The binder covered a largely helical surface of a DUF1493 family protein from Spirosoma. Aromatic and aliphatic side chains filled the middle of this surface, and charged residues and loops lay around its edges.

Target sequence, possibly a single domain of the protein: MDELFTRLGQQWDETGFFGLLRDQNLRFDLGEQALEILKEIDFSELDQIPKQYISLLWFIPISMEWQGQRLADRTEKSILHQYIKLQSEILNELERILDVP

Starting design, a 91-residue minibinder: MSREERKEVLRRAIEVLRESIAAFEREGRVSERPVAGIIIFLPMKFIVLEQRDKIEKLYRYYIEHDMDLDVIVELMEELIEGLEEQLEELS

This is the structural model for those sequences.
Amino acid sequence: MDELFTRLGQQWDETGFFGLLRDQNLRFDLGEQALEILKEIDFSELDQIPKQYISLLWFIPISMEWQGQRLADRTEKSILHQYIKLQSEILNELERILDVP
Amino acid sequence: MSREERKEVLRRAIEVLRESIAAFEREGRVSERPVAGIIIFLPMKFIVLEQRDKIEKLYRYYIEHDMDLDVIVELMEELIEGLEEQLEELS
Repeated sequence: MDELFTRLGQQWDETGFFGLLRDQNLRFDLGEQALEILKEIDFSELDQIPKQYISLLWFIPISMEWQGQRLADRTEKSILHQYIKLQSEILNELERILDVP
Repeated sequence: MSREERKEVLRRAIEVLRESIAAFEREGRVSERPVAGIIIFLPMKFIVLEQRDKIEKLYRYYIEHDMDLDVIVELMEELIEGLEEQLEELS
């Protein structure tokens, strides 16, 4: 298990961006760290995506959309706009990582 | 999202799944990258959160097993059925 996998997994822990997001604790500083970790992932030279990475990536789109819908009821429009921008950036990196048409 | 936009999103999601099943059956086997794509990009592209339990079931099979054609097709058909129910509710 490499260092990048460990750093990505930590984002789901109680102190990581995705972990805190589950409790609607939105930390943009941590979100930028999660984005930077995703930007370090490069599978372009691999024939197949490592399955262990899929275990950390698969729920990101679901989690972010679900929590975004919950935040929309409770959050100022400017903050929600910032969240949607971060969501878009994260999803763009997932698209690059997974090289899906 | 309007009701008509939501219906079109669901129709597109169903179409992608059906095209994938047809491809798998034509080839007689299932490839990992198309299944990983369904698991991750269906929620990204089509916002089908109501089907997250079926997406998780497909994911769990994908991660835990060697992929069998009949099993993958069955799981994808369960997902289609859920999407068709959503589409019918909007009619």

All structures and changes in binding described here were computed, and none was observed in an experiment. The binder met the target with its second and third helices. Mutations were always made in the binder, and each mutant was built from and compared with the reference, the best design up to that point.

R33K/I63F changed Arg33, which lay against target Ile49 and hydrogen-bonded to the backbone of Leu98, and Ile63, which touched target Lys51. The mutant was a poorer predicted binder, and its position on the target was uncertain. Lysine may have lacked arginine's reach, or phenylalanine may have been too bulky.

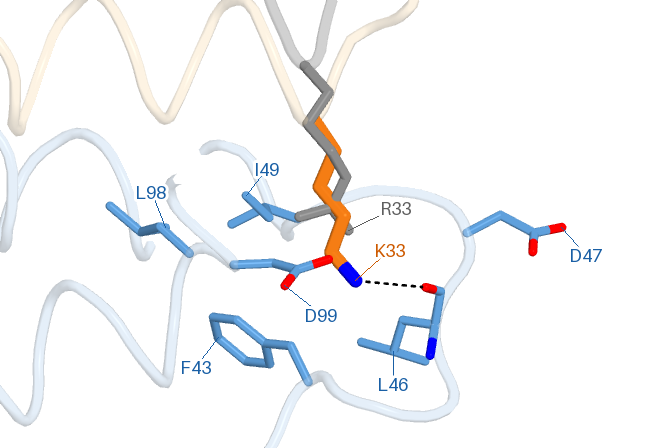
R33K near target Ile49, Leu98 and Asp99, with the old side chain gray, the new one orange and target residues blue. Each close-up shows one of several predicted models, with close polar atoms joined by dashes; the discussion ignores those that don't recur across predictions.

In I40M/K45Y, the original isoleucine rested on target Trp58, Pro61 and Leu98, while the lysine formed a salt bridge with target Glu95. This pair also gave a poorer predicted binder, with no reliable bound structure. Tyrosine could not supply the charge for that bridge, a possible cause, although the two effects were not separable.

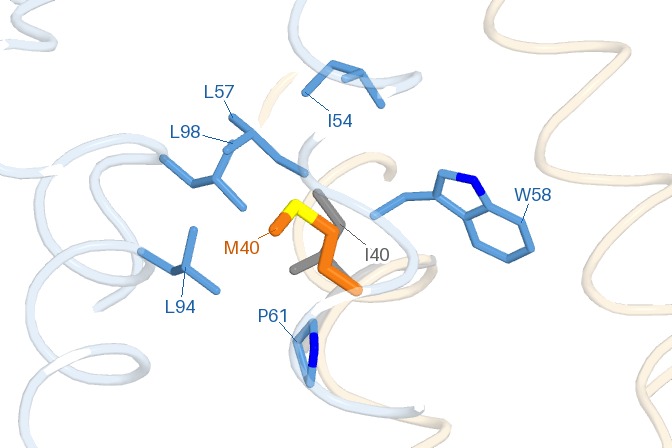
I40M among target Trp58, Pro61, Leu94 and Leu98.

K45V/R52E replaced the same lysine along with Arg52, which contacted target Ile62. The result was a poorer predicted binder that could not be placed with confidence. Loss of the bridge to Glu95 was common to both Lys45 mutants, making it a plausible but unproven explanation.

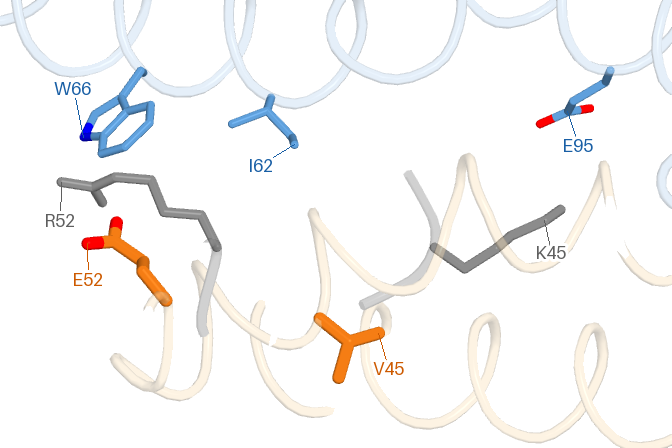
R52E and K45V with target Ile62, Trp66 and Glu95.

I47R altered an isoleucine of the second helix that lay against target Glu65. The mutant was a better predicted binder and became the reference. Arg47 formed a salt bridge with Glu65, and the gain probably came from giving this carboxylate a complementary charge in place of a hydrocarbon neighbor.

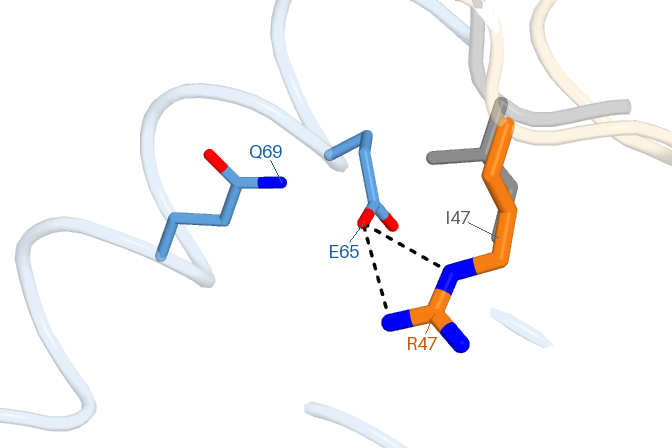
I47R beside target Glu65 and Gln69.

R47E/E56S reversed the charge that paired with Glu65 and shortened Glu56, which leaned on target Trp58. It was a far poorer predicted binder, and no dependable binding mode emerged. Repulsion between Glu47 and target Glu65 was a likely contributor, though serine may also have covered less of the tryptophan.

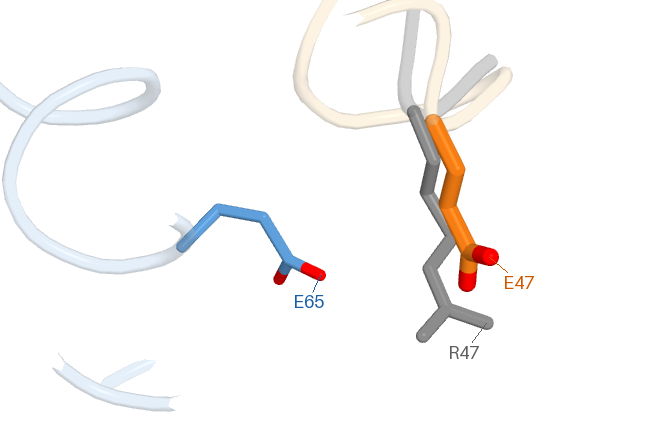
R47E opposite target Glu65.

E32D/I63M acted on Glu32, which in this reference touched target Ile49 and hydrogen-bonded to its backbone, and on Ile63, next to target Lys51. A better predicted binder resulted, and both mutations were carried forward. Asp32 kept the hydrogen bond and lay against target Gln48, while Met63 reached Ile54 as well as Lys51. The added packing may have outweighed a backbone hydrogen bond lost between binder His65 and Lys51, but neither mutation could be credited alone.

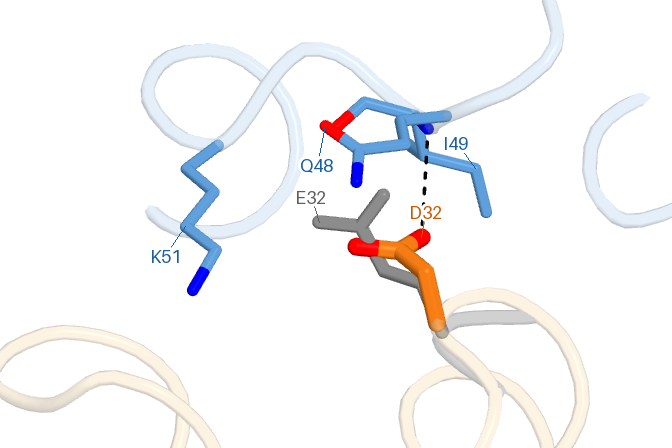
E32D near target Gln48, Ile49 and Lys51.

F46H replaced a phenylalanine that made no persistent contact with the target. The mutant was a poorer predicted binder. Histidine made no lasting contact either, so the contacts did not explain the loss.

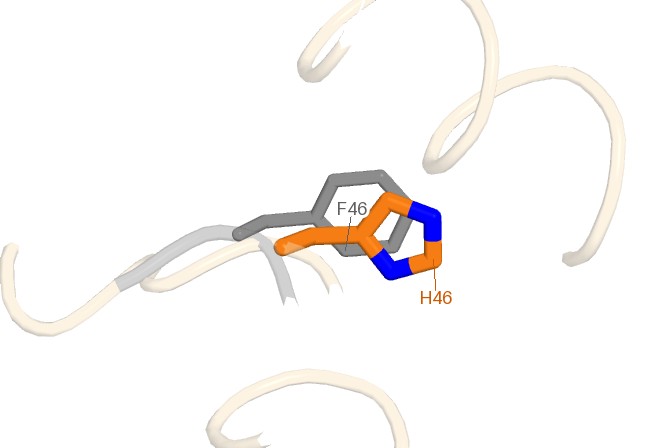
F46H, with no target residue near enough to be drawn.

D32S/M44W changed Asp32, with its contacts to target Gln48 and Ile49, and Met44, which lay across target Pro61, Leu91 and Glu95. This was a much poorer predicted binder. Ser32 lost the hydrogen bond and only grazed the loop, and Trp44 kept Pro61 and Leu91 but not Glu95. Binder Arg47 and Leu49 also lost packing, suggesting that the rigid indole may have displaced the helix.

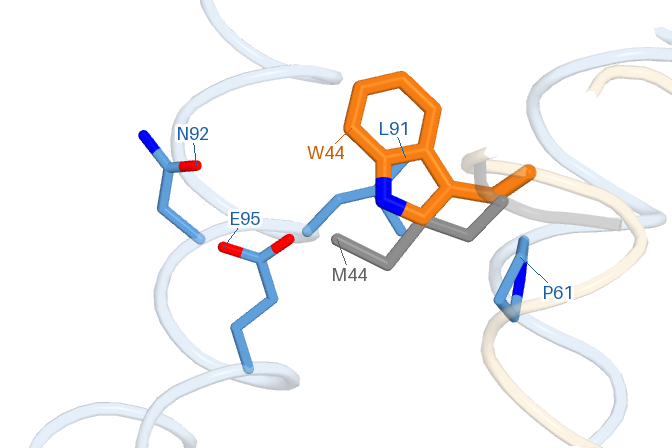
M44W beside target Pro61, Leu91 and Glu95.

G37H/Y59K involved a glycine that scarcely reached target Leu98 and a tyrosine that covered target Ile54, Ser55 and Trp58. The combination was a far poorer predicted binder. His37 gained packing on Leu98 and Val100, and Lys59 kept Ile54 and Trp58, but binder Ile39, Phe41 and Arg47 all lost contacts. The histidine may have wedged the surfaces apart, or the lysine's charge may have suited its nonpolar neighbors badly.

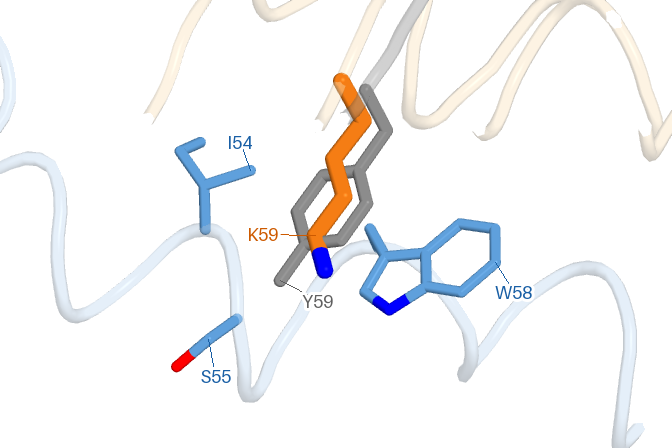
Y59K against target Ile54, Ser55 and Trp58.

A36G/M44Q removed a methyl group that brushed target Ile49, Ile54 and Leu98, and again replaced the methionine over Pro61, Leu91 and Glu95. It too was a much poorer predicted binder. Gly36 no longer approached Ile54, and Gln44 touched only Pro61 and Leu91. An amide was probably a poor match for these nonpolar partners, and glycine could have destabilized the helix.

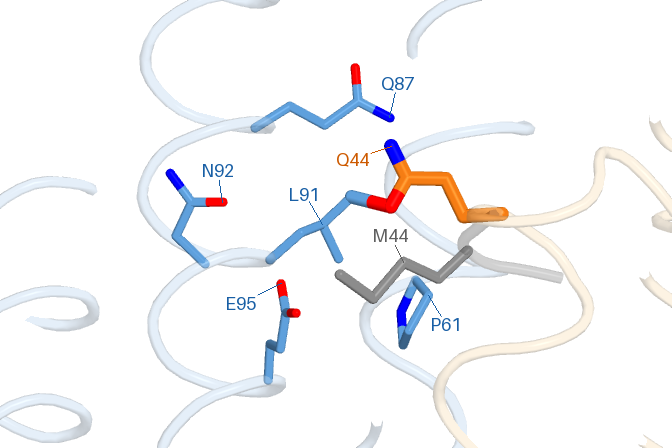
M44Q near target Pro61, Leu91 and Glu95.

R12K exchanged one basic residue for another in the first helix, where Arg12 had no regular partner on the target. The mutant was an equivalent predicted binder and was not retained. Lys12 also stayed clear of the target, consistent with a position outside the interface.

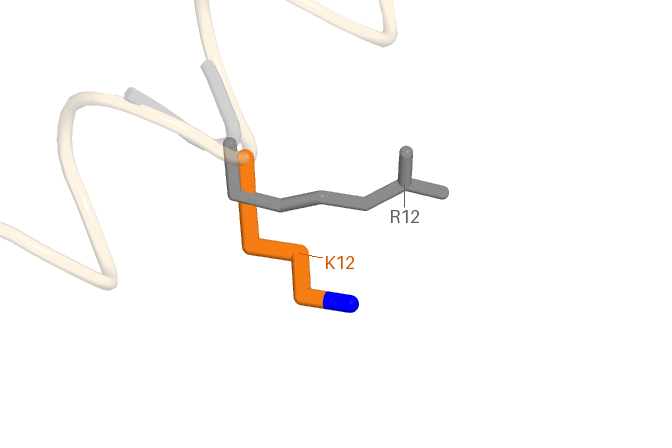
R12K, with no target residue within drawing range.

In R52Y/Y62F, the arginine had rested on target Phe59, Ile62 and Trp66, and the tyrosine had packed against target Lys51 and Ile54, with a backbone hydrogen bond to Lys51. As a predicted binder, the mutant was comparable to the reference, which stayed in place. Tyr52 added a contact with Trp58 to no evident benefit. Phe62 preserved the tyrosine's interactions, suggesting that the hydroxyl was dispensable.

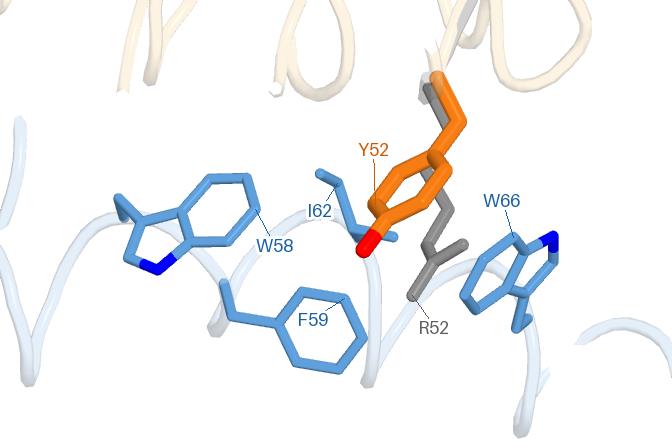
R52Y among target Trp58, Phe59, Ile62 and Trp66.

M44F/R47Q replaced both the methionine spanning target Pro61, Leu91 and Glu95 and the arginine paired with target Glu65. The outcome was a far poorer predicted binder. Phe44 retained only Leu91, and Gln47 had no stable contact. Reduced packing and the missing salt bridge could each have contributed.

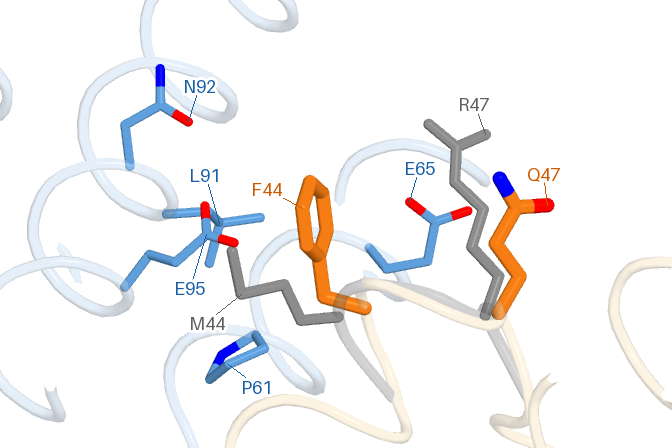
M44F and R47Q with target Pro61, Glu65, Leu91 and Glu95.

R47K/R52E changed the arginine bridging to target Glu65 and the arginine lying on target Phe59, Ile62 and Trp66. The mutant was neither a better nor a poorer predicted binder and was set aside. Lys47 kept the salt bridge, and Glu52 still touched Ile62 and Trp66. Positive charge therefore seemed to be what mattered at position 47, and the tolerance of R52E here pointed toward K45V as the cause of the earlier loss.

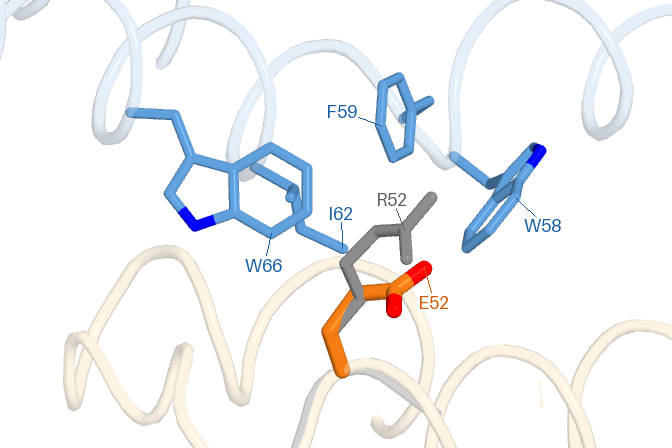
R52E beside target Phe59, Ile62 and Trp66.

L49N/E56W altered Leu49, which contacted target Ile62, Glu65 and Trp66, and Glu56, the neighbor of target Trp58. These mutations made a poorer predicted binder. Asn49 touched Ile62 and hydrogen-bonded to its backbone but lost the other partners, while Trp56 reached nothing beyond Trp58. The new hydrogen bond may not have repaid the loss of leucine's packing.

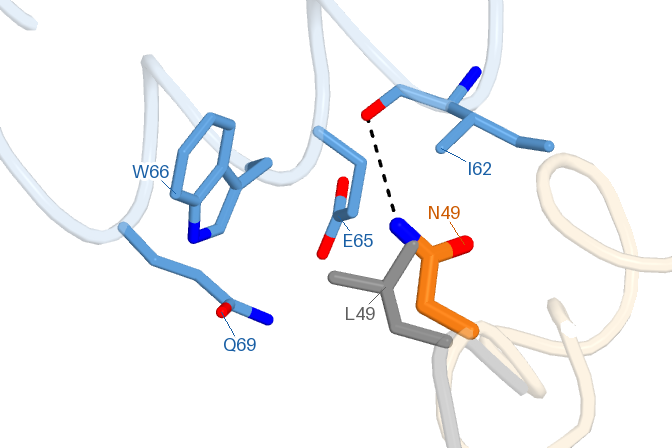
L49N near target Ile62, Glu65 and Trp66.

I40M/P43Q changed Ile40, then seated on target Leu57, Trp58, Pro61 and Leu98, and Pro43, which touched target Pro61 and Ile62. The mutant was a far better predicted binder and became the reference. Met40 kept the isoleucine's partners and extended to Leu94 and Val100. Gln43 lay against Trp58 and Ile62 and hydrogen-bonded to the Trp58 backbone. Elsewhere, binder Val16 reached target Pro101 and Arg33 gained a salt bridge with target Asp99, while Ile39 and Leu49 lost contacts.

The unbranched methionine probably filled the hydrophobic patch more fully, and removing a proline may have improved the helix. I40M had also been present in a poorer predicted binder, alongside K45Y, so the gain could be assigned only to the pair in this background.

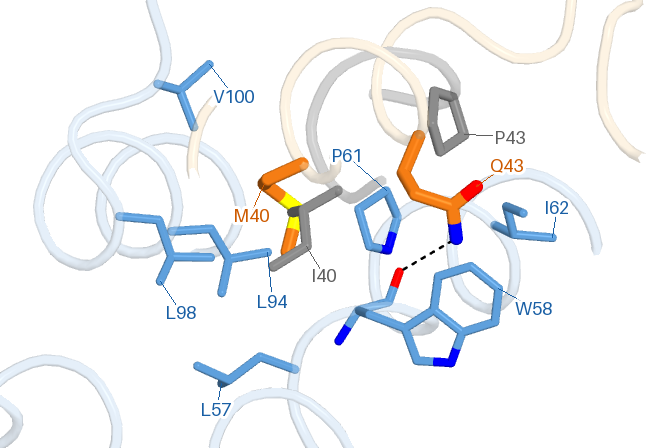
I40M and P43Q against target Trp58, Pro61, Ile62, Leu94, Leu98 and Val100.

I38S/M44R replaced Ile38, in marginal contact with target Pro101, and Met44, which now touched target Pro61, Leu91, Leu94, Glu95 and Val100. This mutant was a much poorer predicted binder. Ser38 remained marginal, and binder Phe41 lost Pro101. Arg44 formed a salt bridge with Glu95 but kept only Leu91 among its nonpolar partners, apparently a bad exchange, although I38S may have shared the blame.

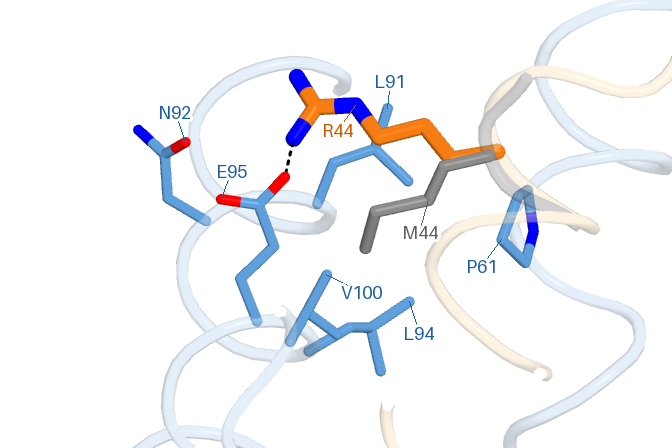
M44R among target Pro61, Leu91, Leu94, Glu95 and Val100.

Y59L substituted the tyrosine lying over target Ile54 and Trp58. It was about as good a predicted binder as the reference and was not adopted. Leu59 kept only Trp58, and binder Gln43 and Arg52 lost their contacts with target Ile62 and Trp66, respectively. A nonpolar side chain on Trp58 seemed to be enough at this position.

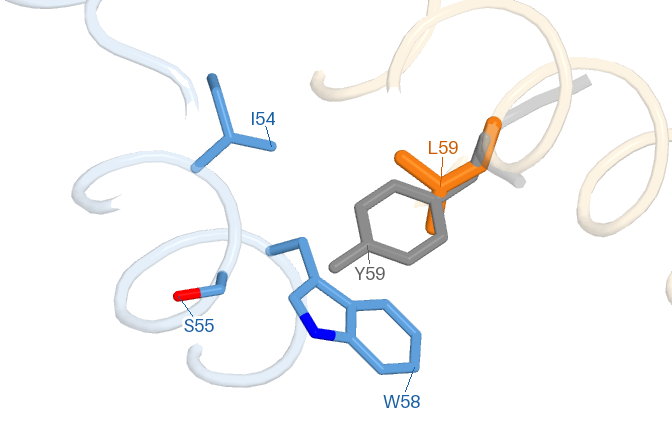
Y59L beside target Ile54, Ser55 and Trp58.

R47E/R52L changed Arg47, by now hydrogen-bonded to target Gln69 as well as bridged to Glu65, and Arg52, which touched target Trp66. The mutant was a far poorer predicted binder. Leu52 packed on Ile62 and Trp66, but Glu47 had no lasting partner, Gln43 lost its hydrogen bond, and binder Phe46 lost packing it had acquired on Ile62 and Trp66. Since position 52 had tolerated other residues, the charge reversal was the likelier cause.

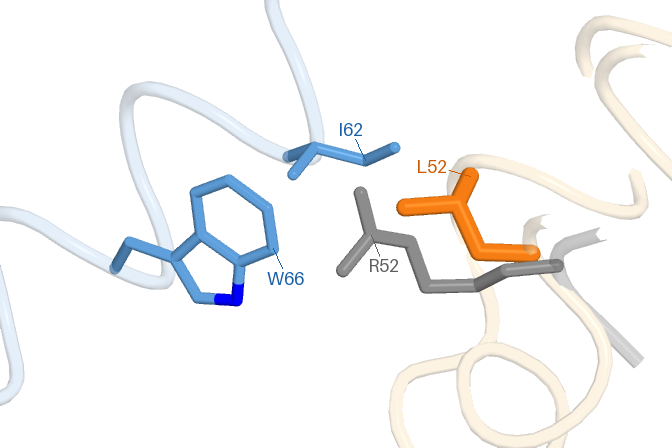
R52L near target Ile62 and Trp66.

The best design overall carried E32D/I40M/P43Q/I47R/I63M. It was a far better predicted binder than the starting design, and its interface was modelled with confidence.

Final sequence: MSREERKEVLRRAIEVLRESIAAFEREGRVSDRPVAGIIMFLQMKFRVLEQRDKIEKLYRYYMEHDMDLDVIVELMEELIEGLEEQLEELS

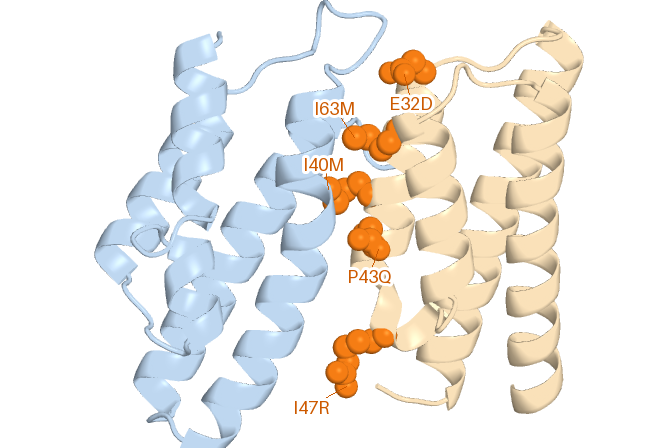
The final complex, with the target pale blue, the binder pale orange and side chains that differ from the start as orange spheres.

The predictions favored flexible, nonpolar side chains over the target patch formed by Leu57, Trp58, Pro61, Leu91, Leu94, Leu98 and Val100, supplied by methionines at binder positions 40 and 44. Beside them, they favored glutamine at 43, bonded to the Trp58 backbone, and arginine or lysine at 47, facing Glu65. Position 47 gave the clearest evidence, because I47R was tested alone. Binder Asp32 and Arg33 held the target's loops, Phe41 covered its C-terminus, and Phe46 lay on Ile62 and Trp66. In the third helix, tyrosine or leucine at 59, an aromatic ring at 62 and methionine at 63 suited the surface from target Lys51 to Trp58, while position 52 was permissive.

The predictions disfavored histidine at 46 and mutants with an acidic or neutral residue in place of Arg47. Every mutant that replaced Met44, whether with an aromatic, polar or charged residue, was a poorer predicted binder, as were those that replaced Lys45, although each carried a second mutation. A new salt bridge or hydrogen bond was not favored where it came at the cost of hydrophobic packing.